Scientist: The target is a flavodoxin domain-containing protein from Bacillota, possibly just one domain of it: MSRVIIYKSKTGHTERYARMLSKELNIPCYSYNDAKVSENDEIIFLSYIYAYKIMGLSKILKRYKVKVIIAVGALAYSKDYLNTLKDANNIKLPFFYLRGGIDYSKLNFFFRKFLPVIGKGIAKDDKELLNLFKNGGDFVTKDNLNEVLNYLK

The starting minibinder is: MSIKEVKEKVEEIANRLGIISLKSASGIADAIKQMKALLKEVEELFEHQKEVAESSNSEEAKKLLELISLLAELALRLLLKLKKKEAQ

In silico complex, binder last:
């Protein structure tokens, strides 16, 4: 019985966090599609959020002994957002959220047209969200792992 | 549904999101009801576009899926803000 990391990544942000975590904990990590782990291994699962759903979660929970779930998403952390994600995915395990990013080139067409309207409703209270919609971002950093590492070490 | 039709739906949903956000102060319970309906529509559009993007190598289809995903997360975040306001 050993601890291993399984990650499911679309744009690389989740993979970067998985590799950092693997280095800090000195345990192996595997891509979701290529994982060669025992059913008796204890799994730390990292995956990206797509429309507030954690991709691959249902299948990984059925197959392996998952101990921790880590979601990677584009929006800034808040406790309310974490709790809503937990509820929306019916998570009953230790759950963490890490901020990944948005590819700026994929945002320009849509947000130029609608950013003023959306921003007015939100920008009163959320300059960071307005900036994210305007500029995109890559928020992957080792410091975001501190809470996860404190839990796992 | 074609890429053009999905883009038109995305634009319509984004416009409604903005309108609900701007009008929420004058009717928070109604705004919550409208946001719940909008979130369901966005989720349905996401599932459709995910299937399209998986069966296609089109970068345009993949970019559109990314926008729909972000739109769903934004709608959820705004719904949470509205529910918190209503509880106060």

Colleague: Every structure and every effect on binding here is a computational prediction, with nothing measured.

Scientist: The first step is E11F+K50D+A72R. On the binder, Glu11 in helix 1 pairs with target Lys113 and touches Phe114, Lys50 in helix 2 grazes target Met55, and Ala72 in helix 3 rests against target Ala51 and Tyr52. Should these swaps be avoided?

Colleague: Yes, predicted binding drops sharply, and no reliable bound arrangement emerges. Losing a salt bridge or forcing arginine into an alanine's space could each hurt, but their effects can't be separated.

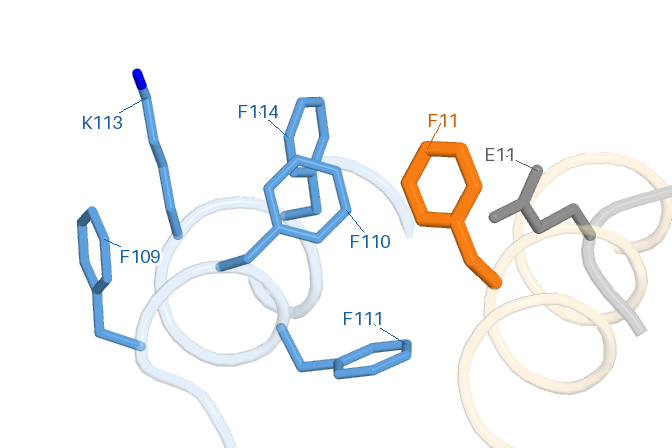
E11F is shown near target Phe110, Lys113 and Phe114, with the old side chain gray, the new one orange and target residues blue. The close-ups each come from a single predicted structure, whose polar contacts are dashed; the description keeps to bonds found in a majority of the models.

Scientist: Next is E11Q+F46W+S69Y, again changing Glu11. Binder Phe46 in helix 2 lies against target Tyr50 and Ala51, while Ser69 in helix 3 touches that tyrosine and hydrogen-bonds to the alanine's backbone. Is this variant a poorer binder than the running best?

Colleague: Yes, a much poorer one by prediction, with no dependable placement. Two enlarged side chains may crowd the same target loop, and glutamine also removes the charge facing target Lys113.

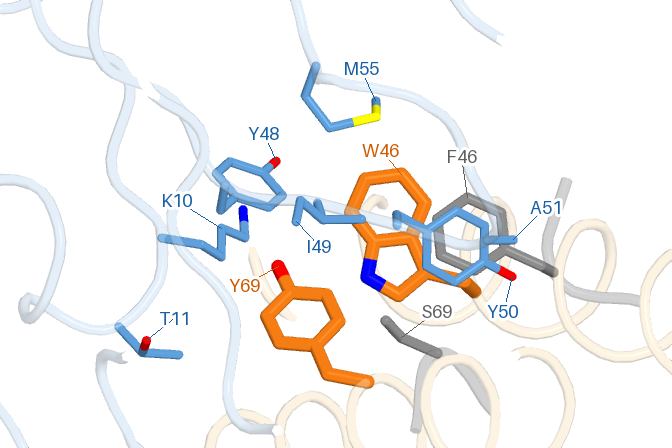
S69Y and F46W are shown with target Ile49, Tyr50 and Ala51.

Scientist: What does S69E alone, replacing that hydrogen-bonding serine, do to affinity?

Colleague: Nothing meaningful; predicted affinity holds steady, so the running best stays. The glutamate only skims target Tyr48, Ile49 and Tyr50, and the binder shifts. Its Glu11 loses target Lys113, while its helix 1 finds target Phe111 and Ile118. Those gains may offset the losses.

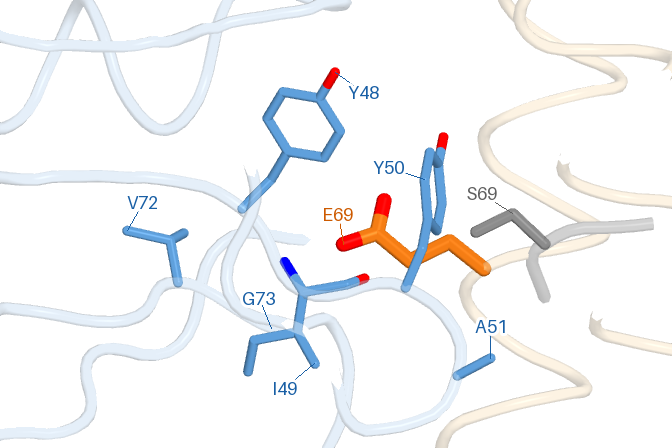
S69E is shown beside target Tyr48, Ile49, Tyr50 and Ala51.

Scientist: Binder Leu67 in helix 3 meets target Leu107, Phe110 and Phe111. Should L67V go into the affinity-maturation round?

Colleague: It's optional; predicted binding seems unaffected, and the swap isn't kept. Valine retains only Phe110 of those three, while binder Arg77 gains target Leu75 and Leu129. A shorter hydrophobic side chain appears adequate here.

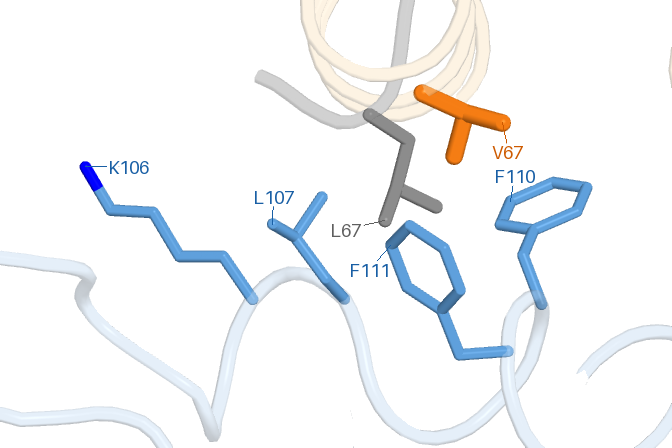
L67V is shown with target Leu107, Phe110 and Phe111.

Scientist: F46Q+K50I+R77K replaces the binder's ring against target Tyr50 and Ala51, its lysine near Met55, and helix 3's Arg77, which forms a salt bridge with target Asp126. Should it be avoided?

Colleague: Yes, computed binding drops, and the binder's position becomes uncertain. Lysine keeps the positive charge, so the lost aromatic ring is a plausible suspect, though this step doesn't isolate it.

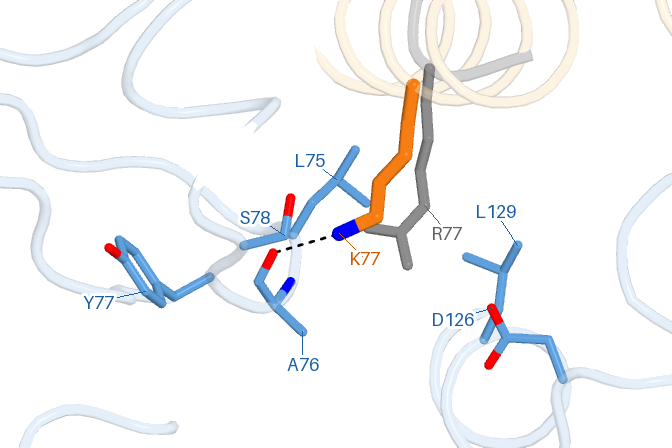
R77K is shown near target Leu75, Asp126 and Leu129.

Scientist: Now A14R+E66S+E73F. Binder Ala14 in helix 1 touches target Phe114. In helix 3, Glu66 pairs with target Lys10 and lies along Tyr50, and Glu73 touches target Ala51. Is this a poorer binder than the running best?

Colleague: Yes, it's predicted to be poorer. Arg14 hydrogen-bonds to the backbone of target Phe110, Ser66 makes a backbone hydrogen bond to target Tyr50, and Phe73 reaches target Ala74, Leu75, Ile102 and Phe133. However, the salt bridges to target Lys10 and Lys113 disappear, which may outweigh the added contacts.

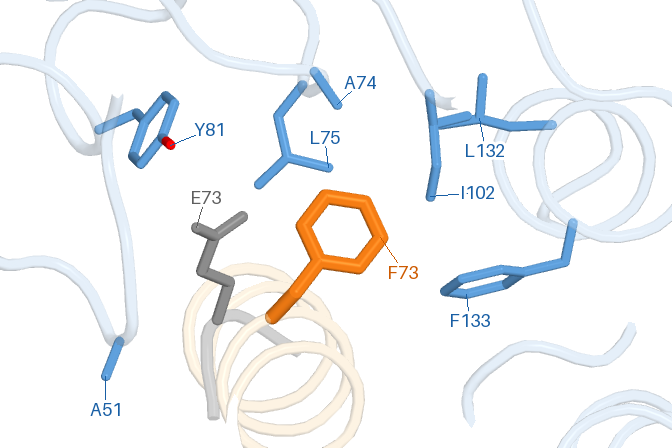
E73F is shown among target Ala74, Leu75, Ile102 and Phe133.

Scientist: What does F46M do to affinity, changing only the ring against target Tyr50 and Ala51?

Colleague: It lowers predicted affinity, leaving no trustworthy model of the complex. Methionine is hydrophobic too, so the loop probably favors phenylalanine's particular flat, rigid shape.

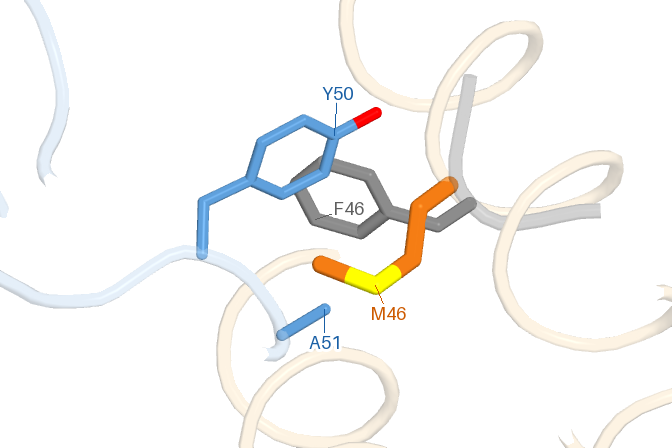
F46M is shown beside target Tyr50 and Ala51.

Scientist: E66R+L76F changes the binder's partner for target Lys10, along with helix 3's Leu76, which contacts target Tyr52 and Thr84. Should this pair go into affinity maturation?

Colleague: No; it seems to undermine binding in the prediction, and the docking is unresolved. Arginine would put a positive charge near target Lys10 and Lys106, inviting repulsion, though the bulkier Phe76 could also contribute.

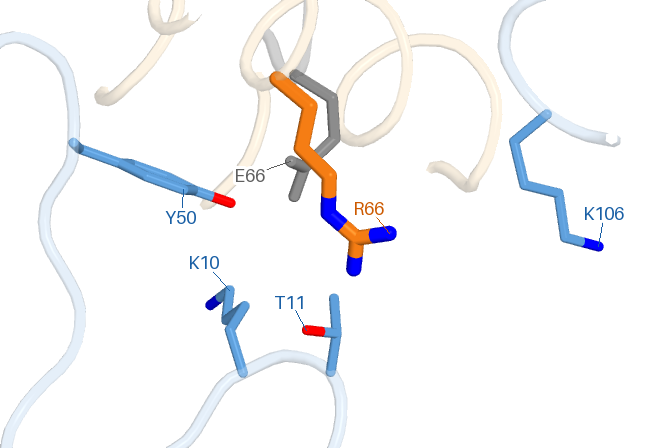
E66R is shown near target Lys10, Tyr50 and Lys106.

Scientist: In L65R+E66D, both original helix 3 residues touch target Tyr50, and Glu66 also pairs with Lys10. Should these swaps be avoided?

Colleague: No, they boost predicted binding and become part of the running best. Arg65 still lies against target Tyr50. Asp66 keeps the salt bridge and adds hydrogen bonds to that tyrosine, while binder Ser21 bonds to the backbone of target Ile118 and Ile122. The shorter acid may fit more snugly, but the two swaps share the credit.

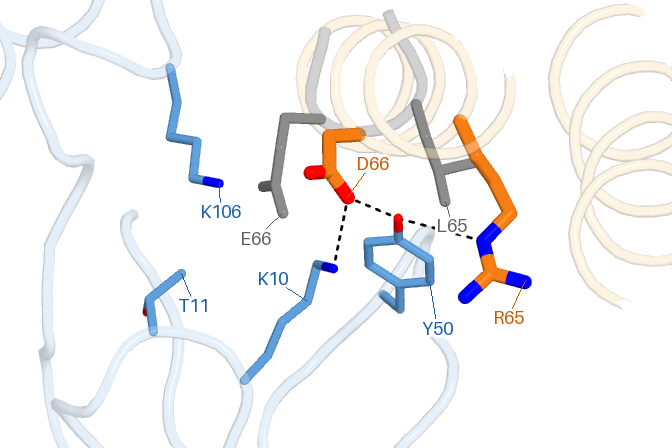
E66D and L65R are shown with target Lys10, Tyr50 and Lys106.

Scientist: Binder Leu70 in helix 3 sits among target Ile102, Phe111 and Phe133. Is the L70F variant a poorer binder than the running best?

Colleague: Yes, the prediction makes it poorer. The ring keeps target Ile102 and Phe111 but misses Phe133. Binder Asp66 also loses its close fit against target Tyr50, and binder Glu43 its fit against Tyr52. The extra bulk may nudge the binder off that loop.

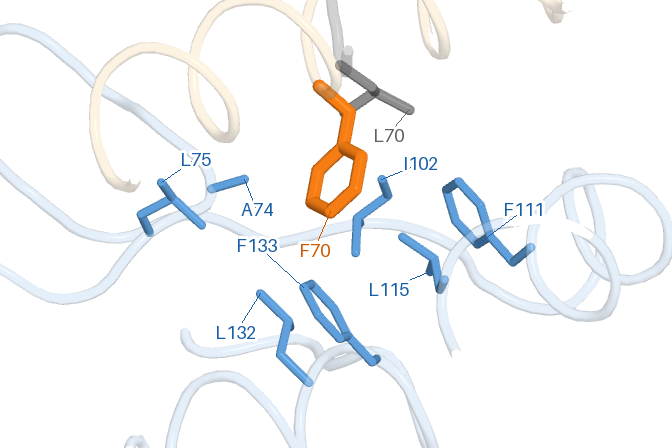
L70F is shown among target Ile102, Phe111 and Phe133.

Scientist: Consider E11Q+L39A+L74F. Binder Glu11 now touches target Phe110, Leu39 in helix 2 touches target Tyr52, and Leu74 in helix 3 meets target Leu129 and Phe133. What happens to affinity?

Colleague: It falls steeply in the prediction, with no convincing bound structure. Removing a charge, trimming one hydrophobic contact and enlarging another could all matter.

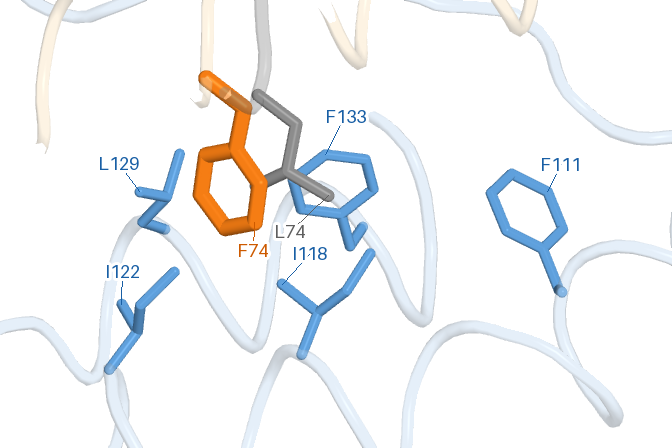
L74F is shown with target Phe111, Ile118, Leu129 and Phe133.

Scientist: Next comes E11D+D66E+A72V. Binder Glu11 touches target Phe110, Asp66 bonds to target Lys10 and Tyr50, and Ala72 contacts target Ala51 and Tyr52, with a backbone hydrogen bond to the latter. Should these go into affinity maturation?

Colleague: Yes; together they seem to boost predicted binding, and all three enter the running best. Asp11 and Glu66 only brush the target, and Val72 keeps target Ala51 and Tyr52. Binder Glu73 gains hydrogen bonds to target Tyr81 and the Tyr52 backbone. That might compensate for the bonds lost at position 66, but the contacts don't clearly explain the gain.

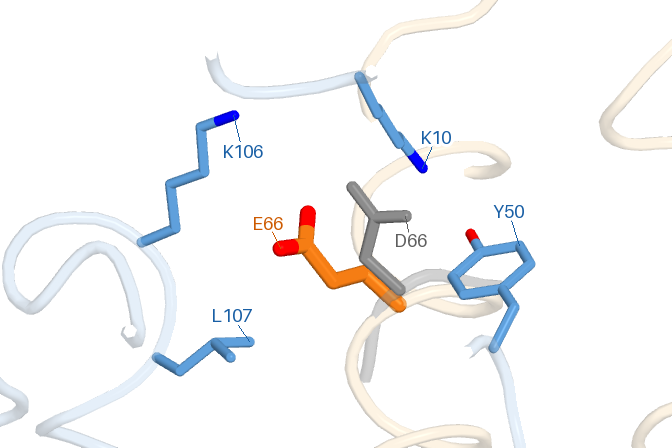
D66E is shown near target Lys10, Tyr50 and Leu107.

Scientist: F46W+E66V replaces the binder's ring on target Tyr50 and Ala51, and the glutamate now grazing target Tyr50 and Leu107. Should it be avoided?

Colleague: Yes, modelled binding drops. Tryptophan keeps the same partners without adding any, and valine scarcely reaches target Tyr50. Removing an acid near the target's lysines may be the cost, or the larger ring may fit less well.

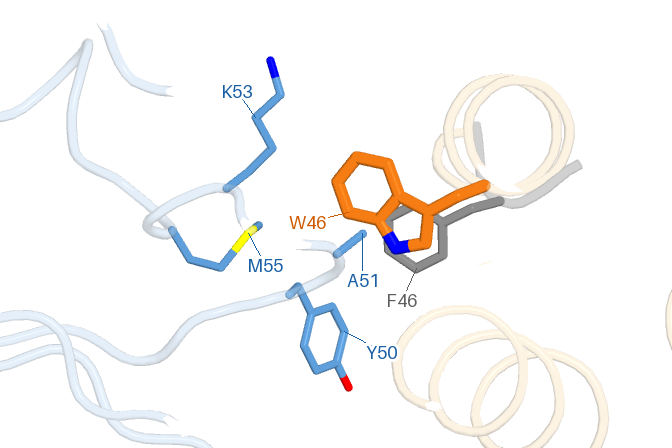
F46W is shown with target Tyr50, Ala51, Lys53 and Met55.

Scientist: Take E66D alone, shortening that loosely engaged glutamate. Is this a poorer binder than the running best?

Colleague: No, it's predicted to be better, and it becomes the running best. Asp66 forms salt bridges with target Lys10 and Lys106 and hydrogen-bonds to Tyr50. Binder Glu47 replaces Glu43 in bonding to target Tyr52. This single swap preserves charge, so the benefit likely comes from where the shorter side chain holds its carboxylate.

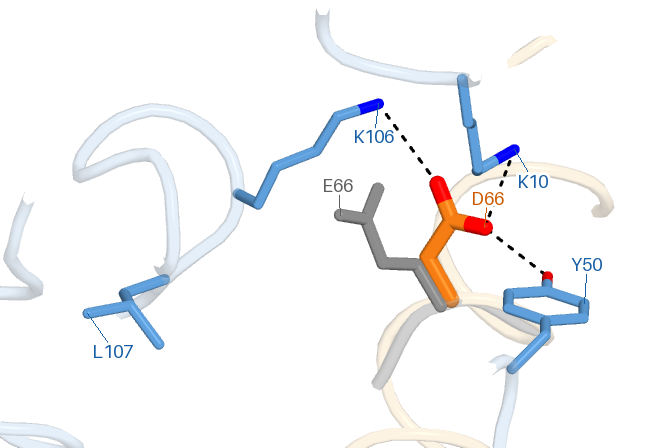
E66D is shown with target Lys10, Tyr50 and Lys106.

Scientist: What does L17E+L78V+L82A do to affinity? Binder Leu17 in helix 1 touches target Ile118. In helix 3, Leu78 touches target Ile118 and Ile122, and Leu82 touches Ile122.

Colleague: It greatly lowers predicted affinity, and the binder has no well-defined placement. Shrinking two leucines and making another acidic probably strips the hydrophobic cover from those isoleucines.

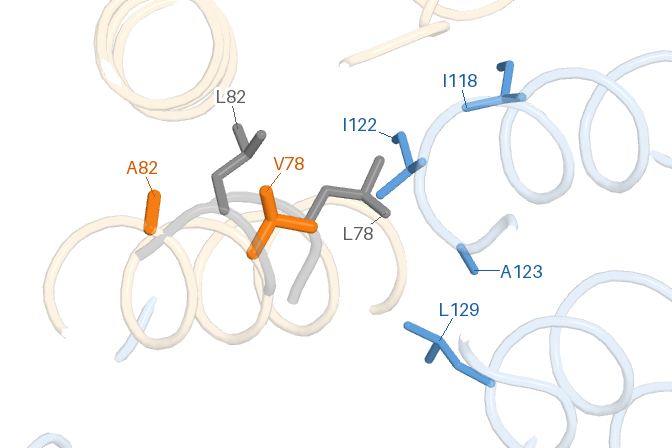
L78V and L82A are shown near target Ile118 and Ile122.

Scientist: Binder Leu74 now contacts target Phe111, Phe114, Leu129 and Phe133, while Leu76 meets target Tyr81 and Thr84. Should L74F+L76F go into affinity maturation?

Colleague: No; it seems to undermine predicted binding badly. Phe74 trades target Phe111 for Ile118, and Phe76 trades target Tyr81 for Tyr52. Binder Glu47 loses its bonds to target Tyr52 and Lys53, and binder Ser21 its backbone bond to target Ile122. The larger rings may disturb the fit on both flanks.

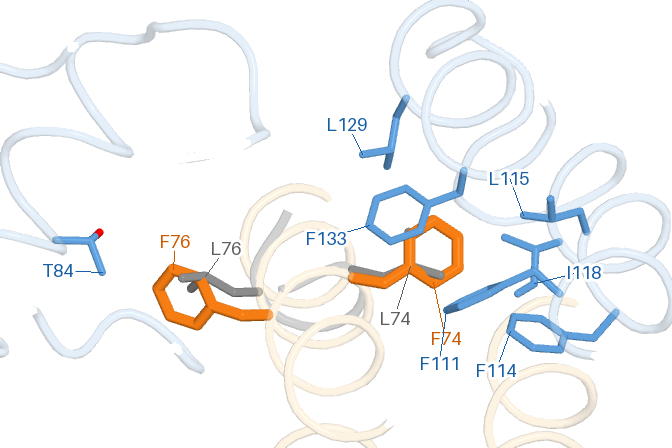
L74F and L76F are shown with target Thr84, Phe111, Phe114, Ile118 and Phe133.

Scientist: Which design is best overall?

Colleague: The one carrying E11D+L65R+E66D+A72V, predicted to bind far better than the start, with a confidently modelled interface: MSIKEVKEKVDEIANRLGIISLKSASGIADAIKQMKALLKEVEELFEHQKEVAESSNSEEAKKLRDLISLLVELALRLLLKLKKKEAQ

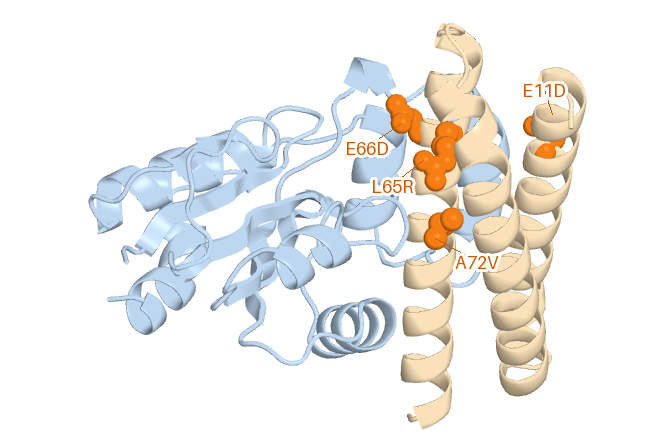
The whole final complex is shown with the target pale blue, the binder pale orange and the side chains that differ from the start as orange spheres.

Scientist: What does this target want from a binder?

Colleague: The predictions favor a hydrophobic center with well-placed charges around it. Binder Leu70 and Leu74 cover the target surface around Ile102, Phe111 and Phe133, with valine tolerated in place of neighboring Leu67. Binder Leu17, Leu78 and Leu82 cover target Ile118 and Ile122, where binder Ser21 adds backbone hydrogen bonds. Against target Tyr50 and Ala51, phenylalanine looks preferable at binder position 46.

The clearest polar preference is aspartate at binder position 66, reaching target Lys10, Lys106 and Tyr50. Binder Asp11 and Glu47 pair with target Lys113 and Lys53, respectively, and binder Arg77 and Lys81 with target Asp126. Binder Arg65 and Val72 suit the Tyr50 loop, though neither is tested alone.

The predictions disfavor methionine at binder position 46 and phenylalanine at 70. With less certainty, because the swaps come in groups, they also argue against phenylalanine at 74 or 76, losing the acids at 11 or 66, and thinning the leucine cover over the target's isoleucines.